# Mutating a nanobody against a Bacteroidales anti-sigma factor antagonist

The starting design was a 122-residue nanobody that lay across a helix and a neighbouring loop of its target, an anti-sigma factor antagonist from Bacteroidales. All structures and effects on binding described here were computed, not measured.

Target sequence: MNVTIKEQDGNMVAFLAGSLDTAAAAETEKAMSPLNDVKGKDIIIDCTDLEYISSAGLRIFLGILQNAQTKGGHVYIKGINDKVRAIFAITGFSNIFQFK

Starting nanobody: QVQLVESGGGSAQPGGSLRLSCAVSGSIFDIAMIGWFRQAPGKQRELVARINRKGSIPNYADSVKGRFTISRDNGWNTVYLQSNSLKPEDSAVYYCNVILLDDEDDGIYNYWGQGTQVTVSS

Predicted structure:
């Protein structure tokens, strides 16, 4: 599980690669923690190379959404595969997140 | 146990106003992310407005920005959606949503109300 954070076109983009399972959750949350300091910019979570997400991973995404909303920013999820999309649907969070 | 009580739905003429209310029971009002969503027939449920705990800046869907205002009343543990300049396109069932991240048990709690109908005549 790998996380790369870059600023692109005035947005903060986090690129996720691999499987965000329960074992990877703590390391991934730490790697994504700079997104909690973002102000005045939208956040894109790019999941193009994300193969899987656990409930622990969903909790990380929800924490980012909650924090960004405190600062007036939007969070967008990009590039999810069918397996990850089904996990959002089964857990009831497909409607909570905004997708690009 | 969390309970959501939605009210304030009904019929309006174009250009009219309605005020939707979501009363949130329990002690979670100050720490939860609370929002309004809507679902028109044949469409997916969509975000309308979201506000989280005190001091947060509200977020609005582009389709309602400038017309709808979300606010909170801590005295009544209630979130309001003031819906002005209503259009027939705003007709939908409006749902209150509460999301709580519980750090003690790592739980994710996602609560939906039963919905309140808003109908704007054409």

Residues are numbered sequentially along each chain, not by an antibody scheme. The binder's CDR3 gathered around target Arg59 and covered a hydrophobic patch formed by Leu58, Leu62, Phe93 and Ile96. CDR1 and CDR2 met the helix farther along, from target Leu65 to Thr70, while binder framework residues Phe37, Arg45 and Trp112 rested against target Asn95 and Ile96. Each mutant was made from, and compared with, the best design so far, called the template.

## 1. Ile108 to Val

Shortening Ile108 to Val in CDR3 was predicted to be damaging. The isoleucine had sat against target Leu58, Arg59, Leu62 and Phe93. Losing a methyl group may have left that patch less well filled, but the mutant could not be placed reliably on the target. The starting design remained the template.

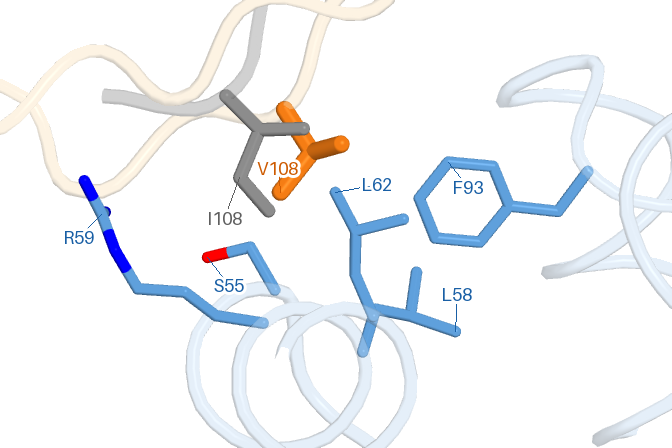
Binder Ile108 to Val near target Leu58, Arg59, Leu62 and Phe93, with the old side chain gray, the new one orange and target residues blue. Throughout, dashed lines are the polar contacts of just the one model drawn; only those that persist from model to model count as bonds in the text.

## 2. Asp106 to Arg

The CDR3 charge reversal Asp106 to Arg was predicted to be advantageous. Aspartate had offered only a backbone hydrogen bond to target Arg59. Arginine lay against that residue and formed a salt bridge with target Glu29. The nearby acid plausibly favoured the reversal, despite the two positive charges now close together. This mutant became the template.

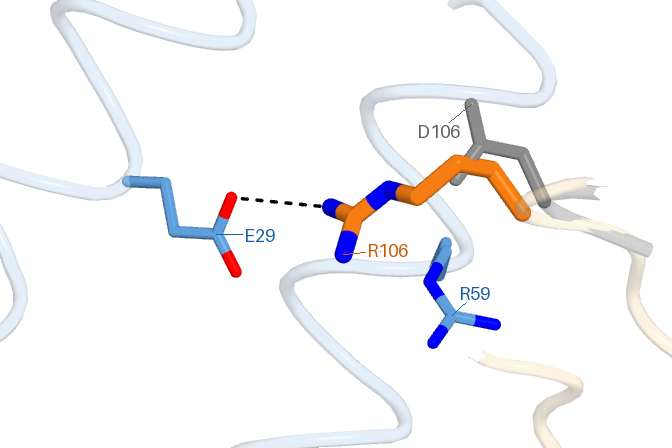
Binder Asp106 to Arg beside target Glu29 and Arg59.

## 3. Asp30 to Ser and Lys54 to Arg

Asp30 to Ser in CDR1 and Lys54 to Arg in CDR2 were together predicted to be advantageous. Neither residue at position 30 had a lasting target contact, nor did Lys54. Arg54, with its branched set of donors, hydrogen-bonded to target Gln66, Asn67 and the Gly63 backbone.

Binder Ala32 and Asn52 also gained hydrogen bonds to target Gln66, while Asn52 let go of target Thr70 and binder Arg50 lost contacts with target Gln69. The contacts pointed to Arg54, although the mutations were never separated. Both were carried forward.

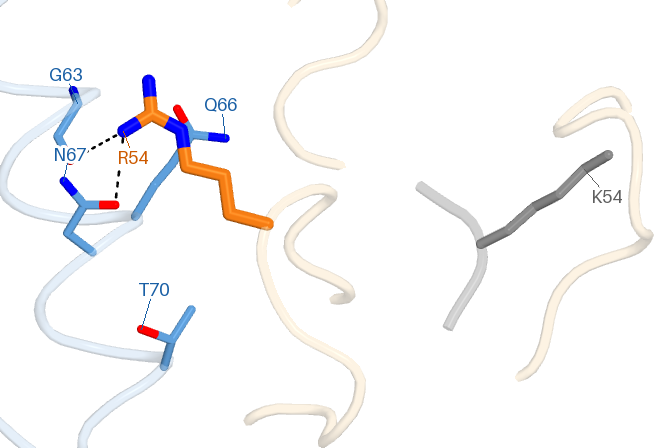
Binder Lys54 to Arg near target Gly63, Gln66 and Asn67, with the old binder laid onto the new pose.

## 4. Arg54 to Asn and Gly107 to Trp

Combining Arg54 to Asn with Gly107 to Trp was predicted to be severely damaging, and no credible complex emerged. Asparagine was probably too short to span target Gly63, Gln66 and Asn67. Tryptophan added great bulk where the CDR3 backbone had bonded to target Arg59. Either could have been responsible, and neither was kept.

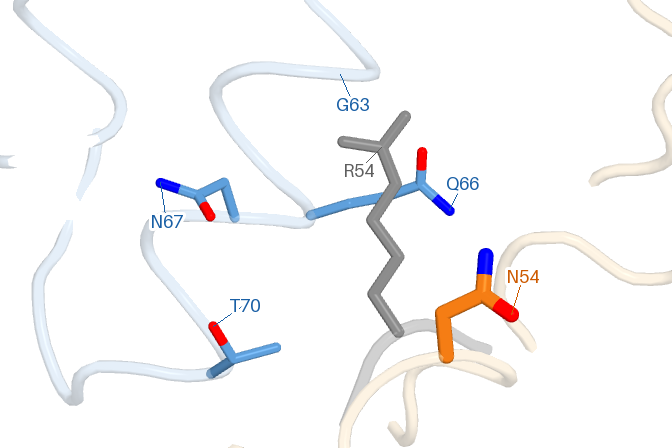
Binder Arg54 to Asn near target Gly63, Gln66 and Asn67.

## 5. Arg50 to Gln and Ile108 to Val

The pairing of Arg50 to Gln in CDR2 with Ile108 to Val was predicted to be advantageous. Arg50 had bonded to the backbone of target Ile96, whereas glutamine only grazed target Gln69. Val108 gave up target Leu62, retained Leu58, Arg59 and Phe93, and gained a backbone hydrogen bond to target Ser55. Binder Arg106 lost its backbone bond to target Arg59.

Valine alone had been unfavourable in the starting design, so either Gln50 drove the gain or the altered surroundings now suited valine. Both entered the template.

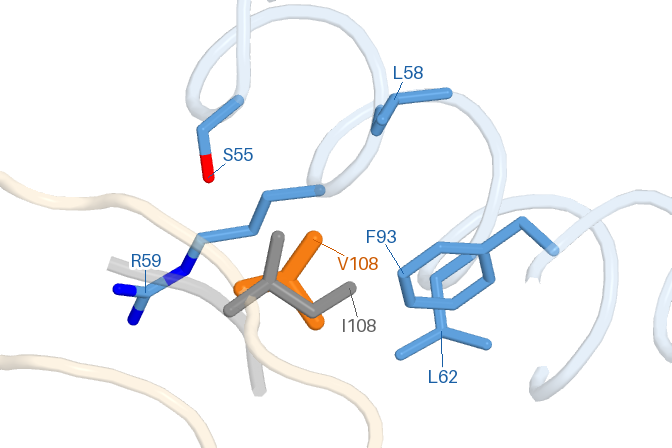
Binder Ile108 to Val among target Ser55, Leu58, Arg59, Leu62 and Phe93.

## 6. Gly55 to Gln

Changing Gly55 to Gln in CDR2 was predicted to be advantageous. Glycine had only skimmed target Thr70. Glutamine was long enough to lie against target Gln69 and Thr70 and hydrogen-bond to the Gln69 backbone.

Farther away, binder Asp103 gained a salt bridge with target Arg59, and binder Asn110 and Trp112 bonded to the backbones of target Thr91 and Gly92, respectively. The whole nanobody seemed to have settled better, and this became the template.

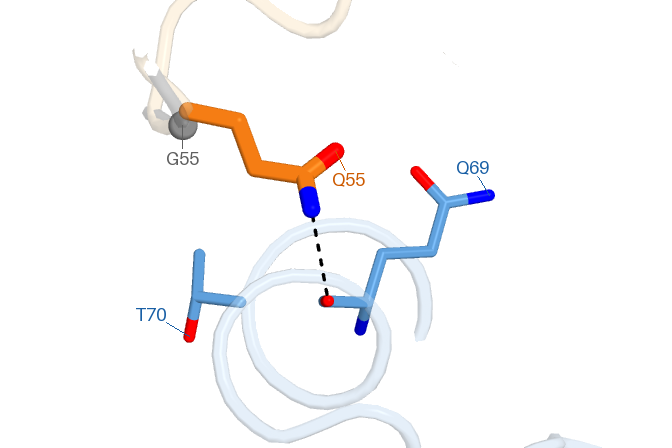
Binder Gly55 to Gln beside target Gln69 and Thr70.

## 7. Asn52 to Glu and Gln55 to Ser

For Asn52 to Glu with Gln55 to Ser, the predicted effect was strongly damaging. Asn52 had hydrogen-bonded to target Gln66 and Gln69, and Gln55 to the Gln69 backbone. Glutamate lacks the amide's donor and serine lacks glutamine's reach, so both CDR2 anchors may have suffered, though no dependable pose was available to show it. The template stood.

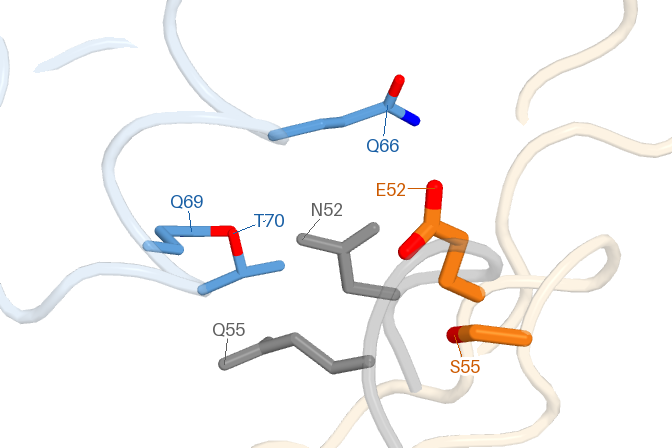
Binder Asn52 to Glu and Gln55 to Ser near target Gln66, Gln69 and Thr70.

## 8. Leu101 to Asp and Asp102 to Pro

Leu101 to Asp and Asp102 to Pro, adjacent in CDR3, were jointly predicted to be highly damaging. Leucine had leaned on target Arg59, and the Asp102 backbone had bonded to it. Neither replacement held a contact. The nanobody shifted, losing the bonds from its Asp103 to target Arg59 and its Asn110 to target Thr91. A distorted loop was a plausible cause, and the pair was dropped.

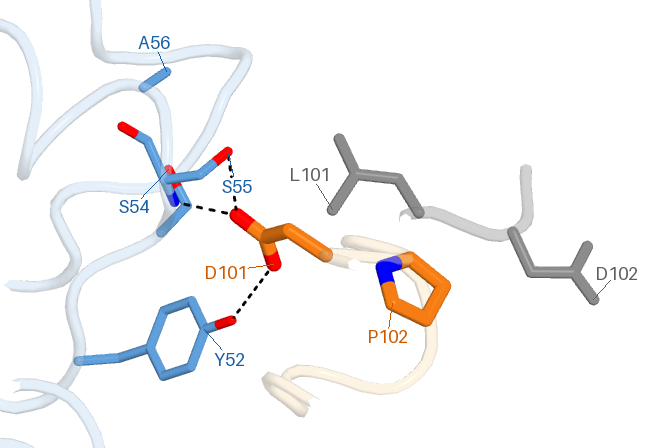
Binder Leu101 to Asp and Asp102 to Pro near target Tyr52, Ser54, Ser55 and Ala56, with the old binder laid onto the new pose.

## 9. Arg106 to Asp

Reverting Arg106 to Asp was predicted to be damaging. The salt bridge with target Glu29 disappeared, and aspartate only brushed target Ser55, Ala56 and Arg59. As in mutant 2, an acid appeared to suit this site less well, perhaps because of Glu29. Arginine stayed.

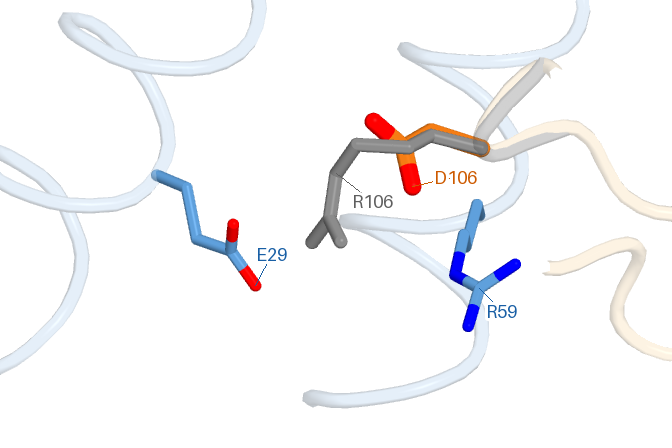
Binder Arg106 to Asp beside target Glu29 and Arg59.

## 10. Ala32 to Ser and Arg53 to Gly

Ala32 to Ser in CDR1, made with Arg53 to Gly in CDR2, was predicted to be very damaging. Serine bonded to target Gln66 in place of alanine's backbone, and glycine lost arginine's slight contact with that residue. Binder Gln55 and Asn59 both lost hydrogen bonds to target Gln69. Glycine may have loosened CDR2, but its part could not be separated from serine's. Neither was retained.

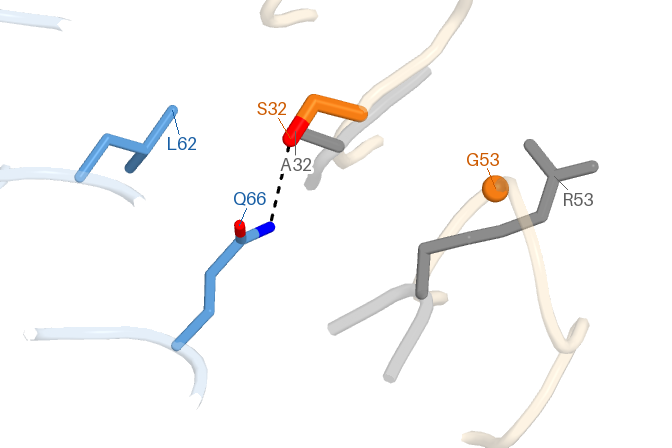
Binder Ala32 to Ser and Arg53 to Gly near target Leu62 and Gln66.

## 11. Leu101 to Pro

On its own, Leu101 to Pro was predicted to be severely damaging. Proline scarcely reached target Arg59, where leucine had rested. Binder Ala32 and Asn52 also lost hydrogen bonds to target Gln66, and binder Met33 left target Leu65. Constraining CDR3 here apparently unsettled the other loops, and leucine was kept.

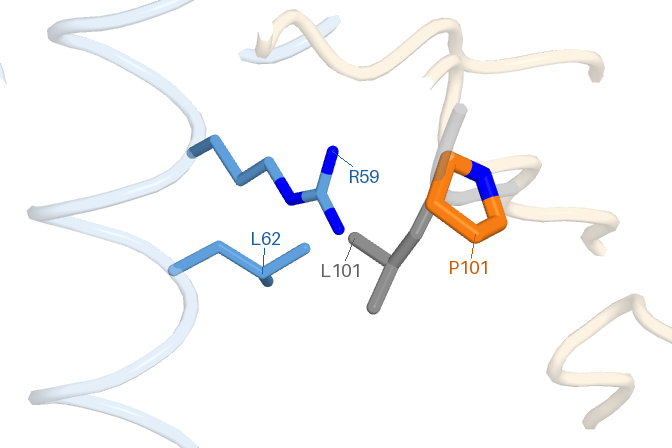
Binder Leu101 to Pro near target Arg59 and Leu62.

## 12. Arg54 to Val and Asn110 to Phe

A strongly damaging effect was predicted for Arg54 to Val with Asn110 to Phe, which yielded no trustworthy pose. Arg54 had bonded to the target helix, and Asn110 in CDR3 to the backbones of target Thr91 and Gly92. Neither nonpolar side chain could supply such bonds, a likely cost even with target Phe93 nearby. The template was unchanged.

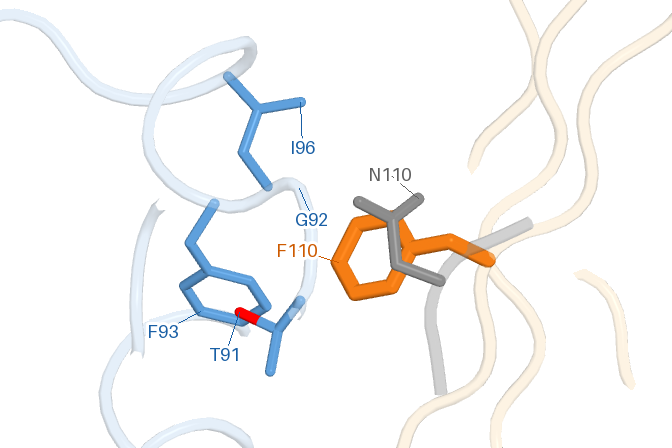
Binder Asn110 to Phe near target Thr91, Gly92, Phe93 and Ile96.

## 13. Asn52 to Leu and Leu101 to Glu

Together, Asn52 to Leu and Leu101 to Glu were predicted to be highly damaging. Leu52 still touched target Gln66 but made none of asparagine's hydrogen bonds. Glu101 stayed against target Arg59 and added a salt bridge to it. Meanwhile, binder Met33 came away from target Leu65 and Gln66, and binder Arg54 from the target Gly63 backbone. The new ion pair seemingly could not offset these losses, and both mutations were discarded.

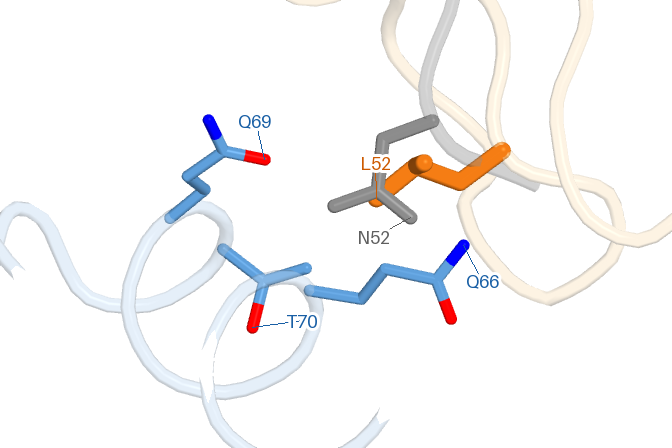
Binder Asn52 to Leu near target Gln66, Gln69 and Thr70.

## 14. Arg106 to Asn

Arg106 to Asn was predicted to be tolerated, with little net change. Asparagine made only glancing contact with target Ala56 and Arg59, the bridge to target Glu29 was gone, and binder Asn110 lost its bond to target Thr91. Much of arginine's earlier benefit may therefore have come from removing aspartate's charge. The template kept arginine.

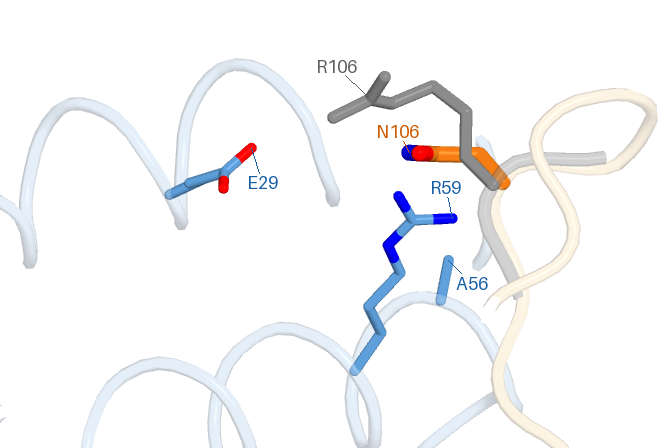
Binder Arg106 to Asn near target Glu29, Ala56 and Arg59.

## 15. Leu101 to Phe and Asn110 to Asp

The CDR3 pair Leu101 to Phe and Asn110 to Asp was predicted to be severely damaging, leaving the binding position unresolved. Phenylalanine might have crowded target Arg59. Aspartate matches asparagine in size but cannot donate hydrogen bonds to carbonyls such as those of target Thr91 and Gly92. Neither mutation was adopted.

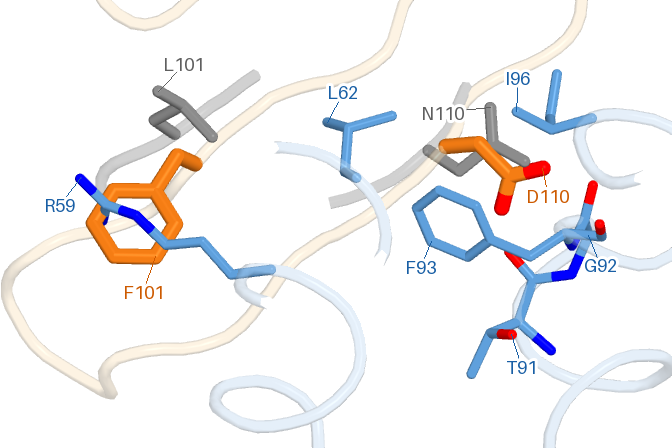
Binder Asn110 to Asp and Leu101 to Phe near target Arg59, Leu62 and Thr91 to Phe93, with the mutant laid onto the template's pose.

## 16. Asp103 to Ile and Asn110 to Arg

When Asp103 to Ile accompanied Asn110 to Arg, the result was predicted to be very damaging, with no convincing complex. Isoleucine could not replace the salt bridge to target Arg59. Arginine can donate hydrogen bonds but may have been too long for asparagine's place beside target Thr91 and Gly92. The template was retained.

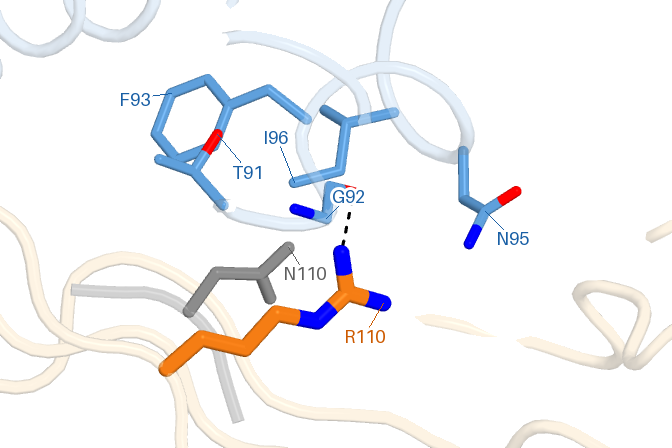
Binder Asn110 to Arg near target Thr91, Gly92, Phe93 and Ile96.

## 17. Arg106 to Lys

The mutation Arg106 to Lys was predicted to be tolerated and essentially neutral. Lysine preserved the charge but missed target Glu29, only grazing target Ala56 and Arg59. Like asparagine, it suggested that the salt bridge was dispensable. Arginine remained in the template.

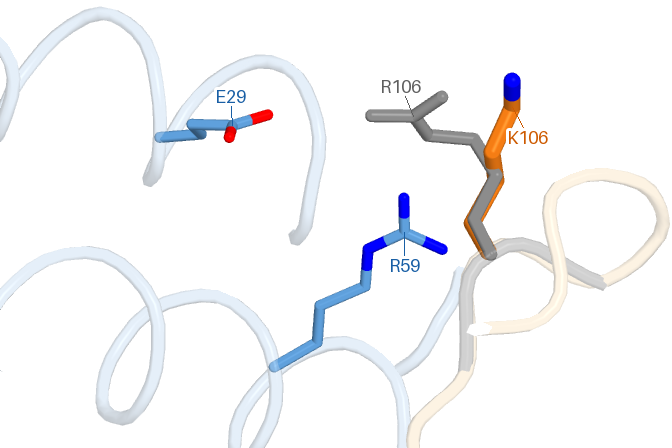
Binder Arg106 to Lys beside target Glu29 and Arg59.

## 18. Ile99 to Leu

Exchanging Ile99 for its isomer Leu in CDR3 was predicted to be strongly damaging. Both touched target Leu62, Phe93 and Ile96, and the one loss was the bond from binder Arg54 to the target Gly63 backbone. The contacts did not explain so large an effect, though isoleucine's branching near the backbone may have helped set the loop. Isoleucine stayed.

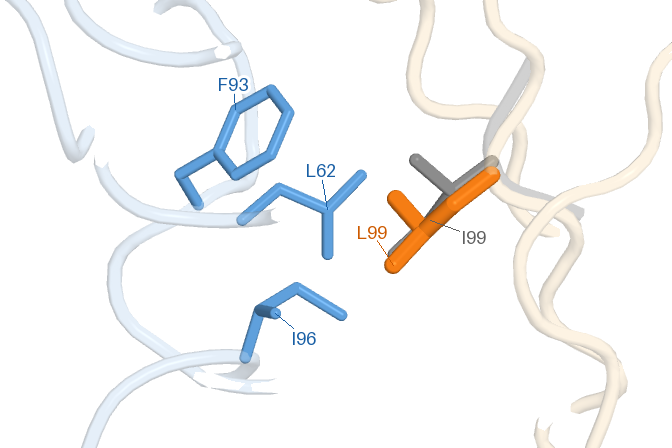
Binder Ile99 to Leu against target Leu62, Phe93 and Ile96.

## 19. Gly107 to Thr

Gly107 to Thr was predicted to be severely damaging, and the mutant found no reliable seat. Glycine's backbone had bonded to target Arg59. The site probably had little room for a side chain or needed a bend that glycine makes easily, which would also fit tryptophan in mutant 4. Glycine was kept.

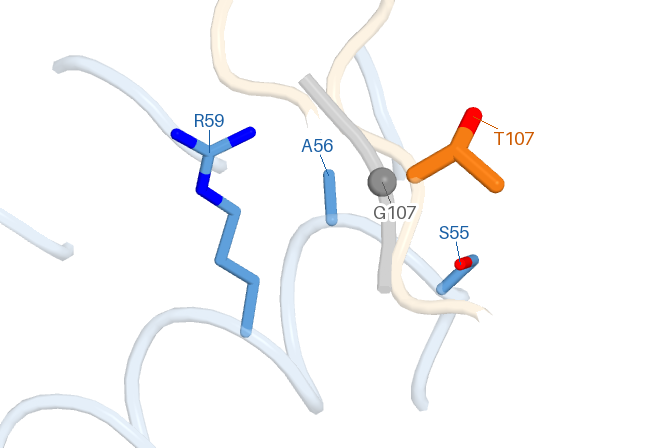
Binder Gly107 to Thr near target Ser55, Ala56 and Arg59, with the mutant laid onto the template's pose.

## The best design and what the target wants

Mutant 6 was the best overall, with a confidently modelled interface, and was predicted to be far better than the start. It carried Asp30 to Ser, Arg50 to Gln, Lys54 to Arg, Gly55 to Gln, Asp106 to Arg and Ile108 to Val.

Final nanobody: QVQLVESGGGSAQPGGSLRLSCAVSGSIFSIAMIGWFRQAPGKQRELVAQINRRQSIPNYADSVKGRFTISRDNGWNTVYLQSNSLKPEDSAVYYCNVILLDDEDRGVYNYWGQGTQVTVSS

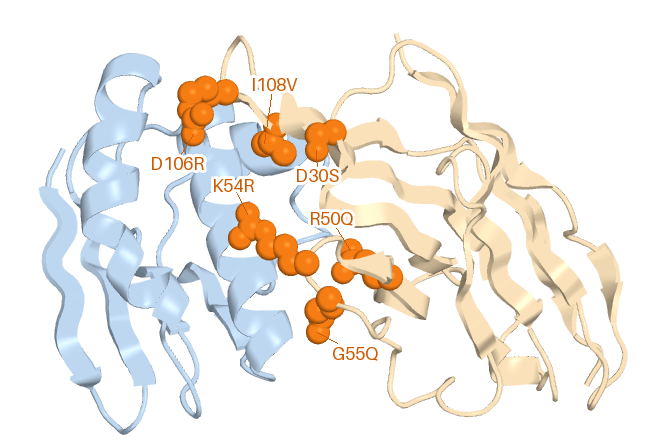
The whole final complex, with the target pale blue, the binder pale orange and side chains that differ from the start as orange spheres.

Along the target helix from Gly63 to Thr70, the predictions favoured polar side chains with the right reach: binder Asn52, Arg54 and Gln55. Over target Leu58, Leu62, Phe93 and Ile96, they favoured aliphatic residues of particular shape, with isoleucine at binder position 99 and valine at 108 only in the later setting that included Gln50. The target backbone at Thr91 and Gly92 appeared to suit the small amide of binder Asn110, although that residue was never changed alone.

Around target Arg59, the predictions favoured keeping binder Leu101, the Asp103 salt bridge and the backbone bonds from Asp102 and Gly107. Binder position 106 accepted arginine, lysine or asparagine. The mutations they argued against most directly were aspartate at 106, proline at 101, leucine at 99 and threonine at 107, and every pair that stripped hydrogen-bonding groups from binder positions 52 or 54 also fared badly.